Scientist: A methionine sits on a helix in the middle of this site, on acyl carrier protein from Rhodospirillales. The target sequence is: MHTLKRLMNVFSTVLEIDDETTIKNLEYNTIPKWDSVGHMQLIAAIETEFDILMETEQIIDMNCFDMACSILGDHGIDNITRK

The binder is a nanobody, numbered sequentially along its chain, and it starts as: QVQLVESGGGLVQAGASLRLSCAASGSSDILLRSVMGWYRQAPGKQRELVAAILGDGRYTNYADSVKGRFTISRDRAKNMVYLQMNSLKPEDTAVYYCNFNAVLRGQRYNSWGQGTQVTVSS

Modelled complex:
Amino acid sequence: MHTLKRLMNVFSTVLEIDDETTIKNLEYNTIPKWDSVGHMQLIAAIETEFDILMETEQIIDMNCFDMACSILGDHGIDNITRK
Amino acid sequence: QVQLVESGGGLVQAGASLRLSCAASGSSDILLRSVMGWYRQAPGKQRELVAAILGDGRYTNYADSVKGRFTISRDRAKNMVYLQMNSLKPEDTAVYYCNFNAVLRGQRYNSWGQGTQVTVSS
């Protein structure tokens, strides 16, 4: 499964959203499910899926799907950004 | 698959302290990267978040009503999560539940303990 699809599936499962366009446009704390606890759940799920540990700064900065992609890239999971 | 056992509840006077404990058991993979936390439910009210802690303790979150008085912590070697409750108020009276949440391979795991009663008398 493509890295992008794996990340989309994590967002979809944690946030209970099926629509990929919606996920790509979401921002932290703009929907009920992506509040502070939902954020922690999302971080943990991403770390589990990709076997990484985010730095505290990265946890704080991950406010959208594109930032999550960037953080994965910083951890060497970079085929998510290819055209 | 994650089993949670709470302890440490009781009856105390306002201003006192209590420490709640939650022992977690299950596979090490699912325990390593999880969100654990404490929720509470007073009679006639909805269950509400008290505090949550990310995996290895890097990140915590608190309800506004308990900030500065309650501290969540984790002992990963013992698979324990603690809630230190200081300066207790009658409003803190509730059943306190330990929660475990993780998502692994597209599956959500959400486990609750049976709860421990905390009663704070004026």

How do they meet?

Colleague: The structures and binding effects may be plausible, but all are computed, not measured. That methionine, target M40, lies against binder V35 in CDR1 and A52, L54 and Y59 in CDR2. Binder R33 and R58 form salt bridges with target D51 and E47, respectively. Framework L49 covers target V37, while CDR3 reaches target T13, V14, Q41 and A45.

Scientist: What does R58Y+R108D do to the binder?

Colleague: It is predicted to impair binding. Tyrosine 58 hydrogen-bonds to target E47 and touches I59, but gives up the salt bridge and a hydrogen bond to the target's M54 backbone. In CDR3, aspartate 108 loses arginine's hydrogen bonds to target T13, V14 and Q41, and brings negative charge near target E16. Either mutation could be responsible.

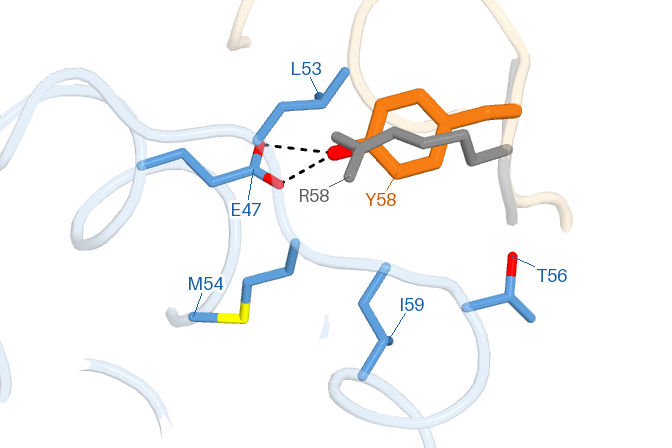
R58Y, with the old side chain in gray, the new in orange, and target residues including E47, M54 and I59 in blue. Each close-up shows one of several predicted models, with close polar atoms joined by dashes; the text follows the consensus of the predictions, so the two can differ.

Scientist: And S34K, in CDR1?

Colleague: Predicted binding is reduced. Serine and lysine both only graze target A44, so the contacts don't explain why.

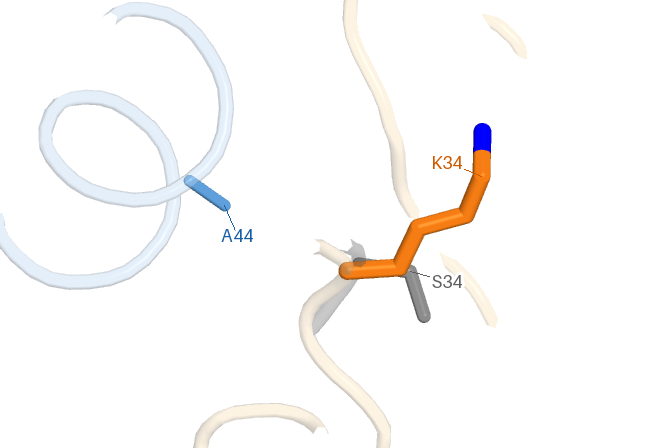
S34K beside target A44.

Scientist: How does R33I+A52V+R108H fare?

Colleague: This mutant ranks lower. Isoleucine 33 loses the salt bridge to target D51 and most of the contact with T48. Valine 52 adds contact with target V37, while histidine 108 keeps the hydrogen bond to target T13 but not those to V14 and Q41. The lost polar contacts may outweigh the added packing.

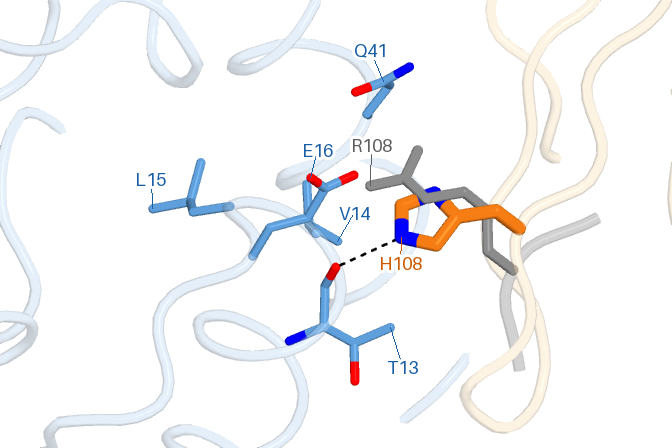
R108H near target T13, V14, E16 and Q41.

Scientist: What about R58G+Y59L, in CDR2?

Colleague: It is expected to hurt greatly. No reliable bound arrangement emerges, so there are no new contacts to read. Beforehand, R58 holds target E47 and M54, and Y59 lies against target M40 and I59. Glycine removes the charge and may also loosen the loop.

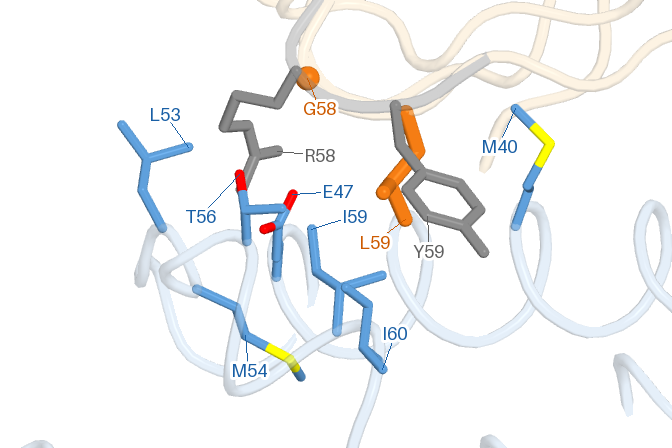
R58G+Y59L laid onto the earlier design's pose, near target M40, E47, M54 and I59.

Scientist: And G106A+R108H, in CDR3?

Colleague: Predicted binding is essentially unchanged, so the starting sequence remains the working design. Alanine 106, like glycine, only brushes target T13. Histidine again bonds to the T13 backbone while losing target V14 and Q41, which suggests that those arginine contacts are dispensable.

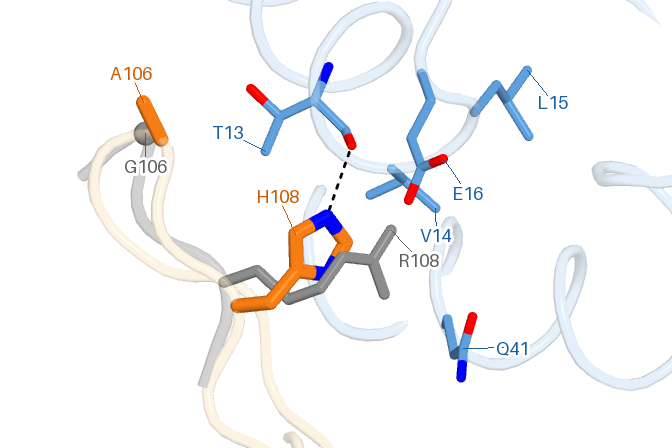
G106A+R108H near target T13, V14 and Q41.

Scientist: What happens with L104A, in the same loop?

Colleague: It is predicted to improve binding, and it enters the working design. Both side chains make only glancing contact with target T48. Perhaps the loop settles more easily without a bulky, little-used leucine, but the contacts show no cause.

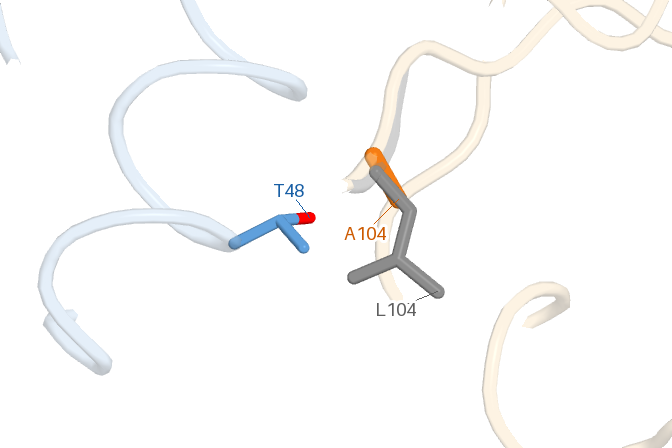
L104A beside target T48.

Scientist: And G106R+N110T?

Colleague: The mutant ranks about level with the working design and is not kept. Arginine 106 reaches target N9, where glycine only skims T13, but with no evident benefit. Position 110, also in CDR3, has no lasting target contact either way.

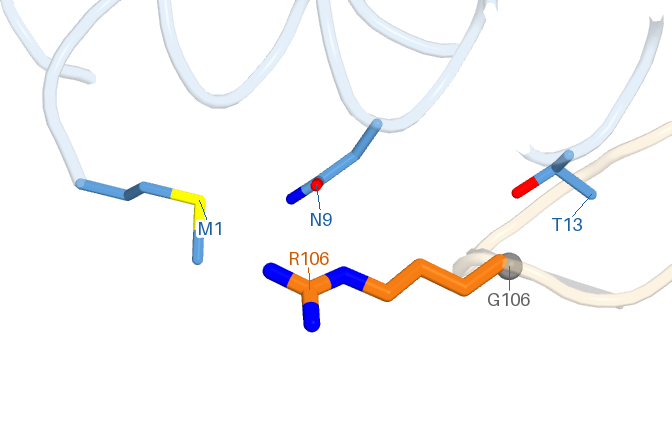
G106R near target M1, N9 and T13.

Scientist: What does Q107E do?

Colleague: It leaves predicted binding about the same and is set aside. This CDR3 glutamine hardly reaches target T13, and glutamate finds no stable partner, so there seems little to lose or gain.

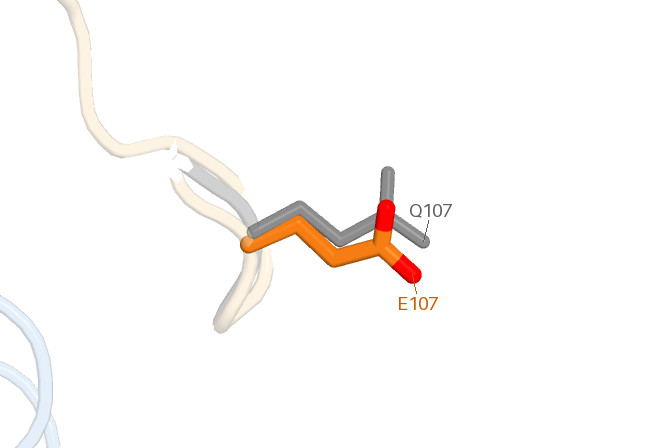
Q107E, with no target residue close enough to be drawn.

Scientist: How about A52P+R58Q+Y59R?

Colleague: Predicted binding is sharply reduced, with no dependable model of the complex. Proline could distort the backbone beside target M40, glutamine cannot form the salt bridge to target E47, and arginine puts charge where tyrosine covers nonpolar target M40 and I59. Their effects can't be separated.

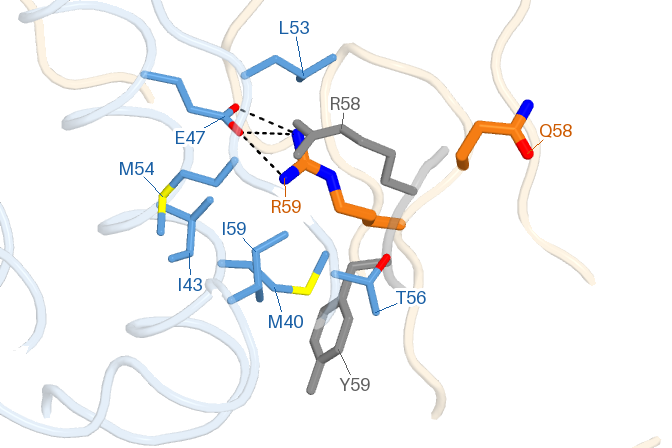
R58Q+Y59R with target residues including M40, E47, L53 and I59.

Scientist: And V103L+Q107L, in CDR3?

Colleague: The pair is expected to hurt. Valine 103 fits against target T13, V14 and A45, whereas leucine loses V14. Leucine 107 has no persistent contact. Valine's compact shape may suit this spot better, though neither mutation is isolated.

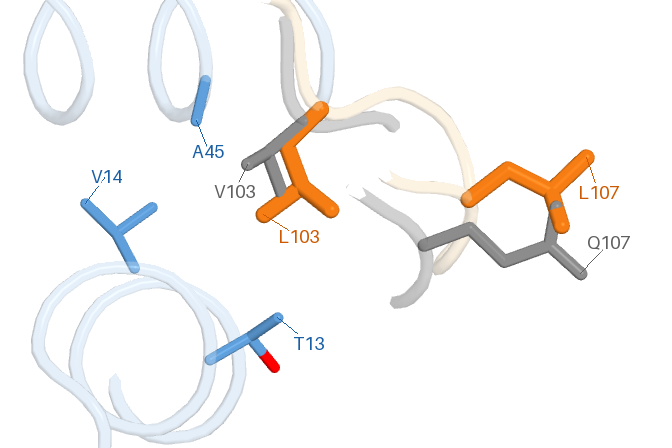
V103L+Q107L near target T13, V14 and A45.

Scientist: What does Y59L do alone?

Colleague: Predicted binding is about unchanged, and tyrosine stays. Leucine still covers target M40 and I59, so a sizeable hydrophobic side chain seems sufficient here. That points to R58G, alone or in combination, as the likely trouble in R58G+Y59L.

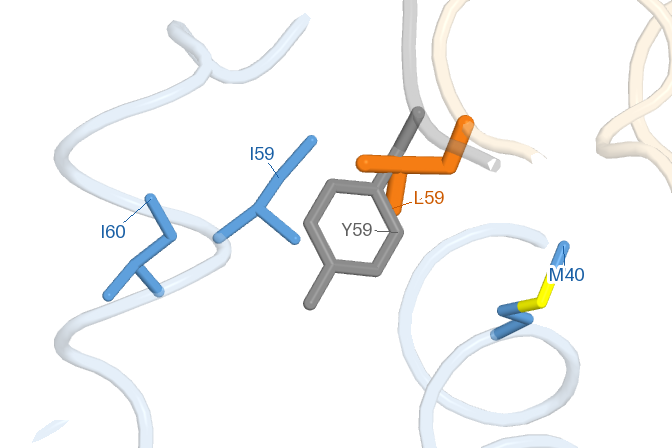
Y59L near target M40, I59 and I60.

Scientist: What about T60A+A102L+G106R?

Colleague: This mutant ranks higher and becomes the working design. Position 60 in CDR2 still just grazes target M40, position 102 in CDR3 has no consistent contact before or after, and arginine 106 again meets target N9. Some contacts even disappear, including binder R33's salt bridge to target D51. The contacts don't account for the gain, and no single mutation can take credit.

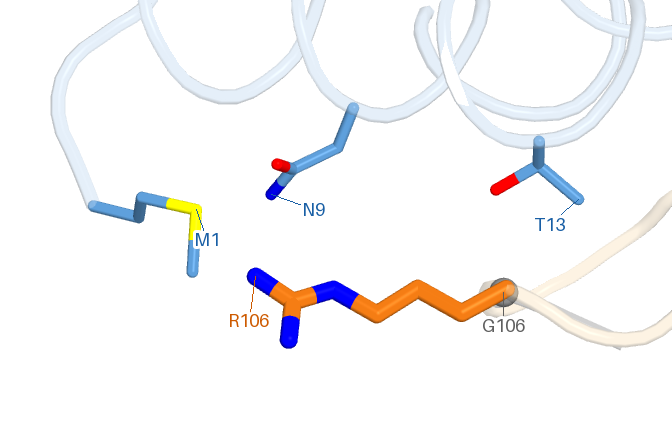
G106R with target M1, N9 and T13.

Scientist: And L54V, in CDR2?

Colleague: It is predicted to impair binding severely. Valine still touches target M40, although binder R58 loses contact with target L53. That is a small visible change for so large an effect. The shorter, beta-branched side chain may fill the space less well or shift the loop.

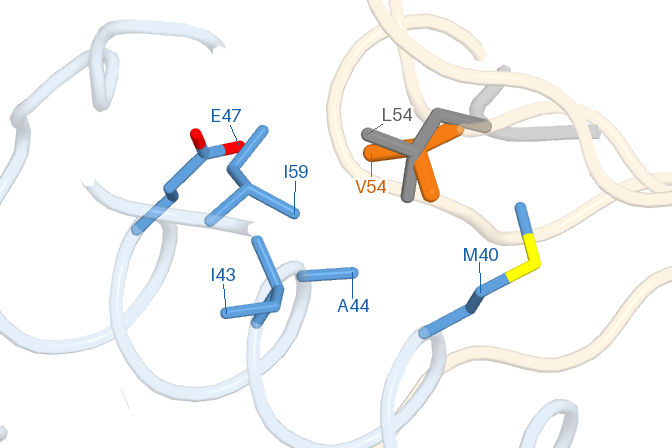
L54V among target M40, I43, A44, E47 and I59.

Scientist: How does Y59L+A60K fare?

Colleague: It ranks lower. Leucine 59 keeps target M40 but this time loses I59, and lysine 60 loses alanine's faint contact with M40. Binder N61 regains a hydrogen bond to target S36. Since Y59L alone is tolerated in an earlier design, the lysine or the combination is the likelier cause.

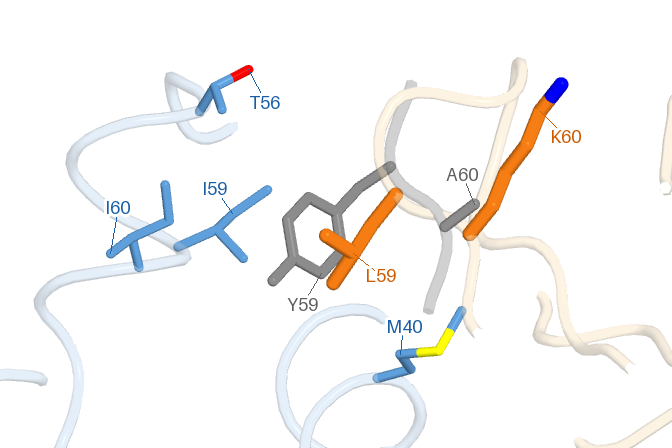
Y59L+A60K near target M40, T56, I59 and I60.

Scientist: What happens with S34G+A52I?

Colleague: Predicted binding is improved, and both mutations join the working design. Isoleucine 52 spans target V37 and M40, where alanine meets only M40, and glycine 34 comes lightly against target A44. Elsewhere, binder Y39 gains target V37, binder Y59 gains target I60, and R33's salt bridge returns, while binder V35 and V103 lose target Q41 and A45, respectively. The interface seems to resettle.

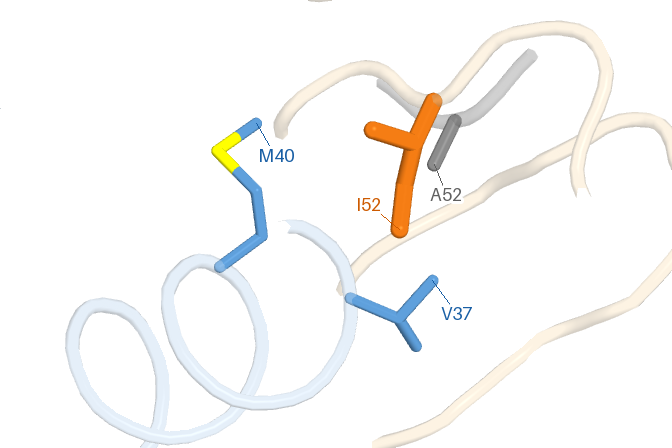
A52I beside target V37 and M40.

Scientist: And going back, with I52A?

Colleague: It makes little difference to predicted binding, so isoleucine stays. Alanine keeps target M40, positions 52 and 39 of the binder lose target V37, and binder V35 recovers target Q41. The extra packing therefore looks optional, and S34G may supply much of the preceding gain, perhaps through backbone freedom.

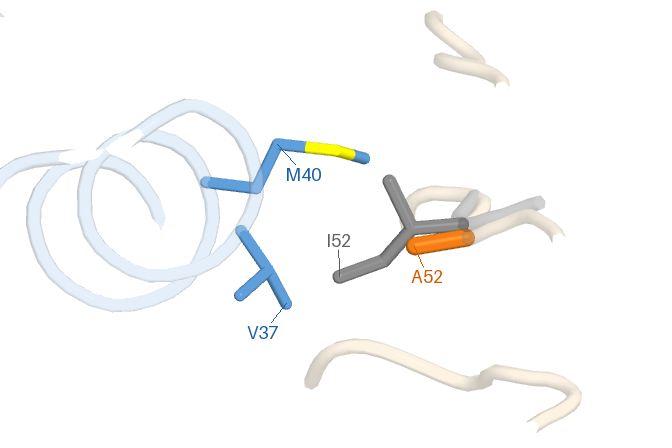
I52A beside target V37 and M40.

Scientist: What does Y59S do?

Colleague: It is expected to hurt badly. Tyrosine now lies across target M40, T56, I59 and I60, whereas serine scarcely reaches M40 and I59. Binder Y39 also loses target V37. A small polar side chain probably leaves bare a hydrophobic patch that tyrosine or leucine can cover.

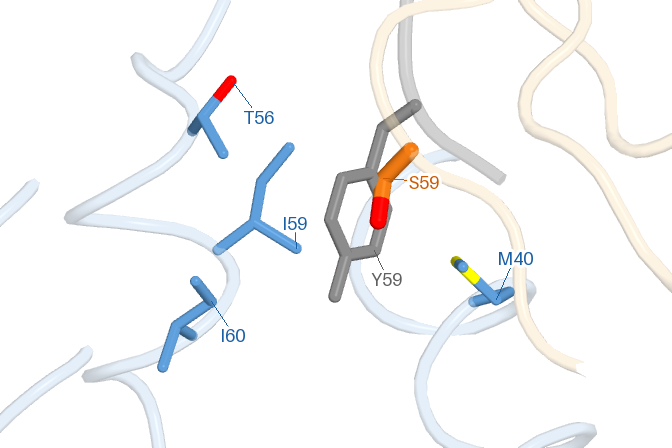
Y59S near target M40, T56, I59 and I60.

Scientist: Which design comes out best overall?

Colleague: The one carrying S34G+T60A+A102L+L104A+G106R together with A52I. It ranks far above the start, and its interface is confidently predicted. In this model, binder L102 rests on target A44, and binder R105 forms a salt bridge with target E49, though it is also near the like-charged target R6. Its sequence is: QVQLVESGGGLVQAGASLRLSCAASGSSDILLRGVMGWYRQAPGKQRELVAIILGDGRYANYADSVKGRFTISRDRAKNMVYLQMNSLKPEDTAVYYCNFNLVARRQRYNSWGQGTQVTVSS

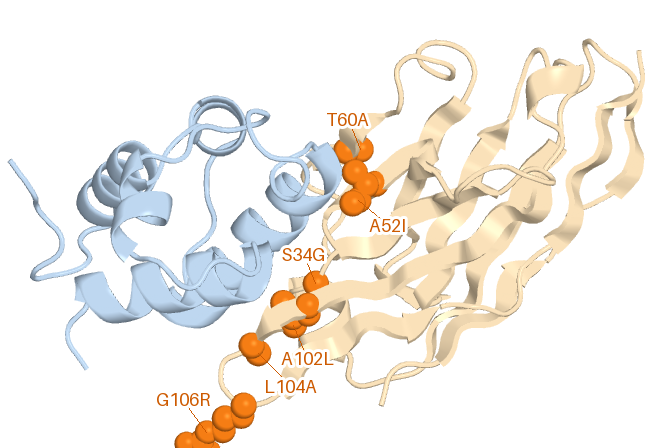
The whole final complex, with the target in pale blue, the binder in pale orange, and side chains that differ from the start as orange spheres.

Scientist: So what does this target want from a binder?

Colleague: The predictions favor hydrophobic cover over target M40, V37 and I59, supplied by binder V35, Y39, L49, I52, L54 and Y59. The clearest preferences are leucine at 54 and a large side chain with a nonpolar surface at 59, while 52 accepts alanine or isoleucine. Around that core, they favor arginines facing the target's acidic residues, especially binder R58 against target E47, although that evidence comes from combined mutations. They also favor alanine at binder position 104, and probably glycine at 34 and valine at 103, the latter against target T13 and V14.

In the binder, they argue against valine at 54, serine at 59 and lysine at 34. With less certainty, they also disfavor removing the charge at 58, placing lysine at 60, or putting an acidic side chain at 108, close to target E16.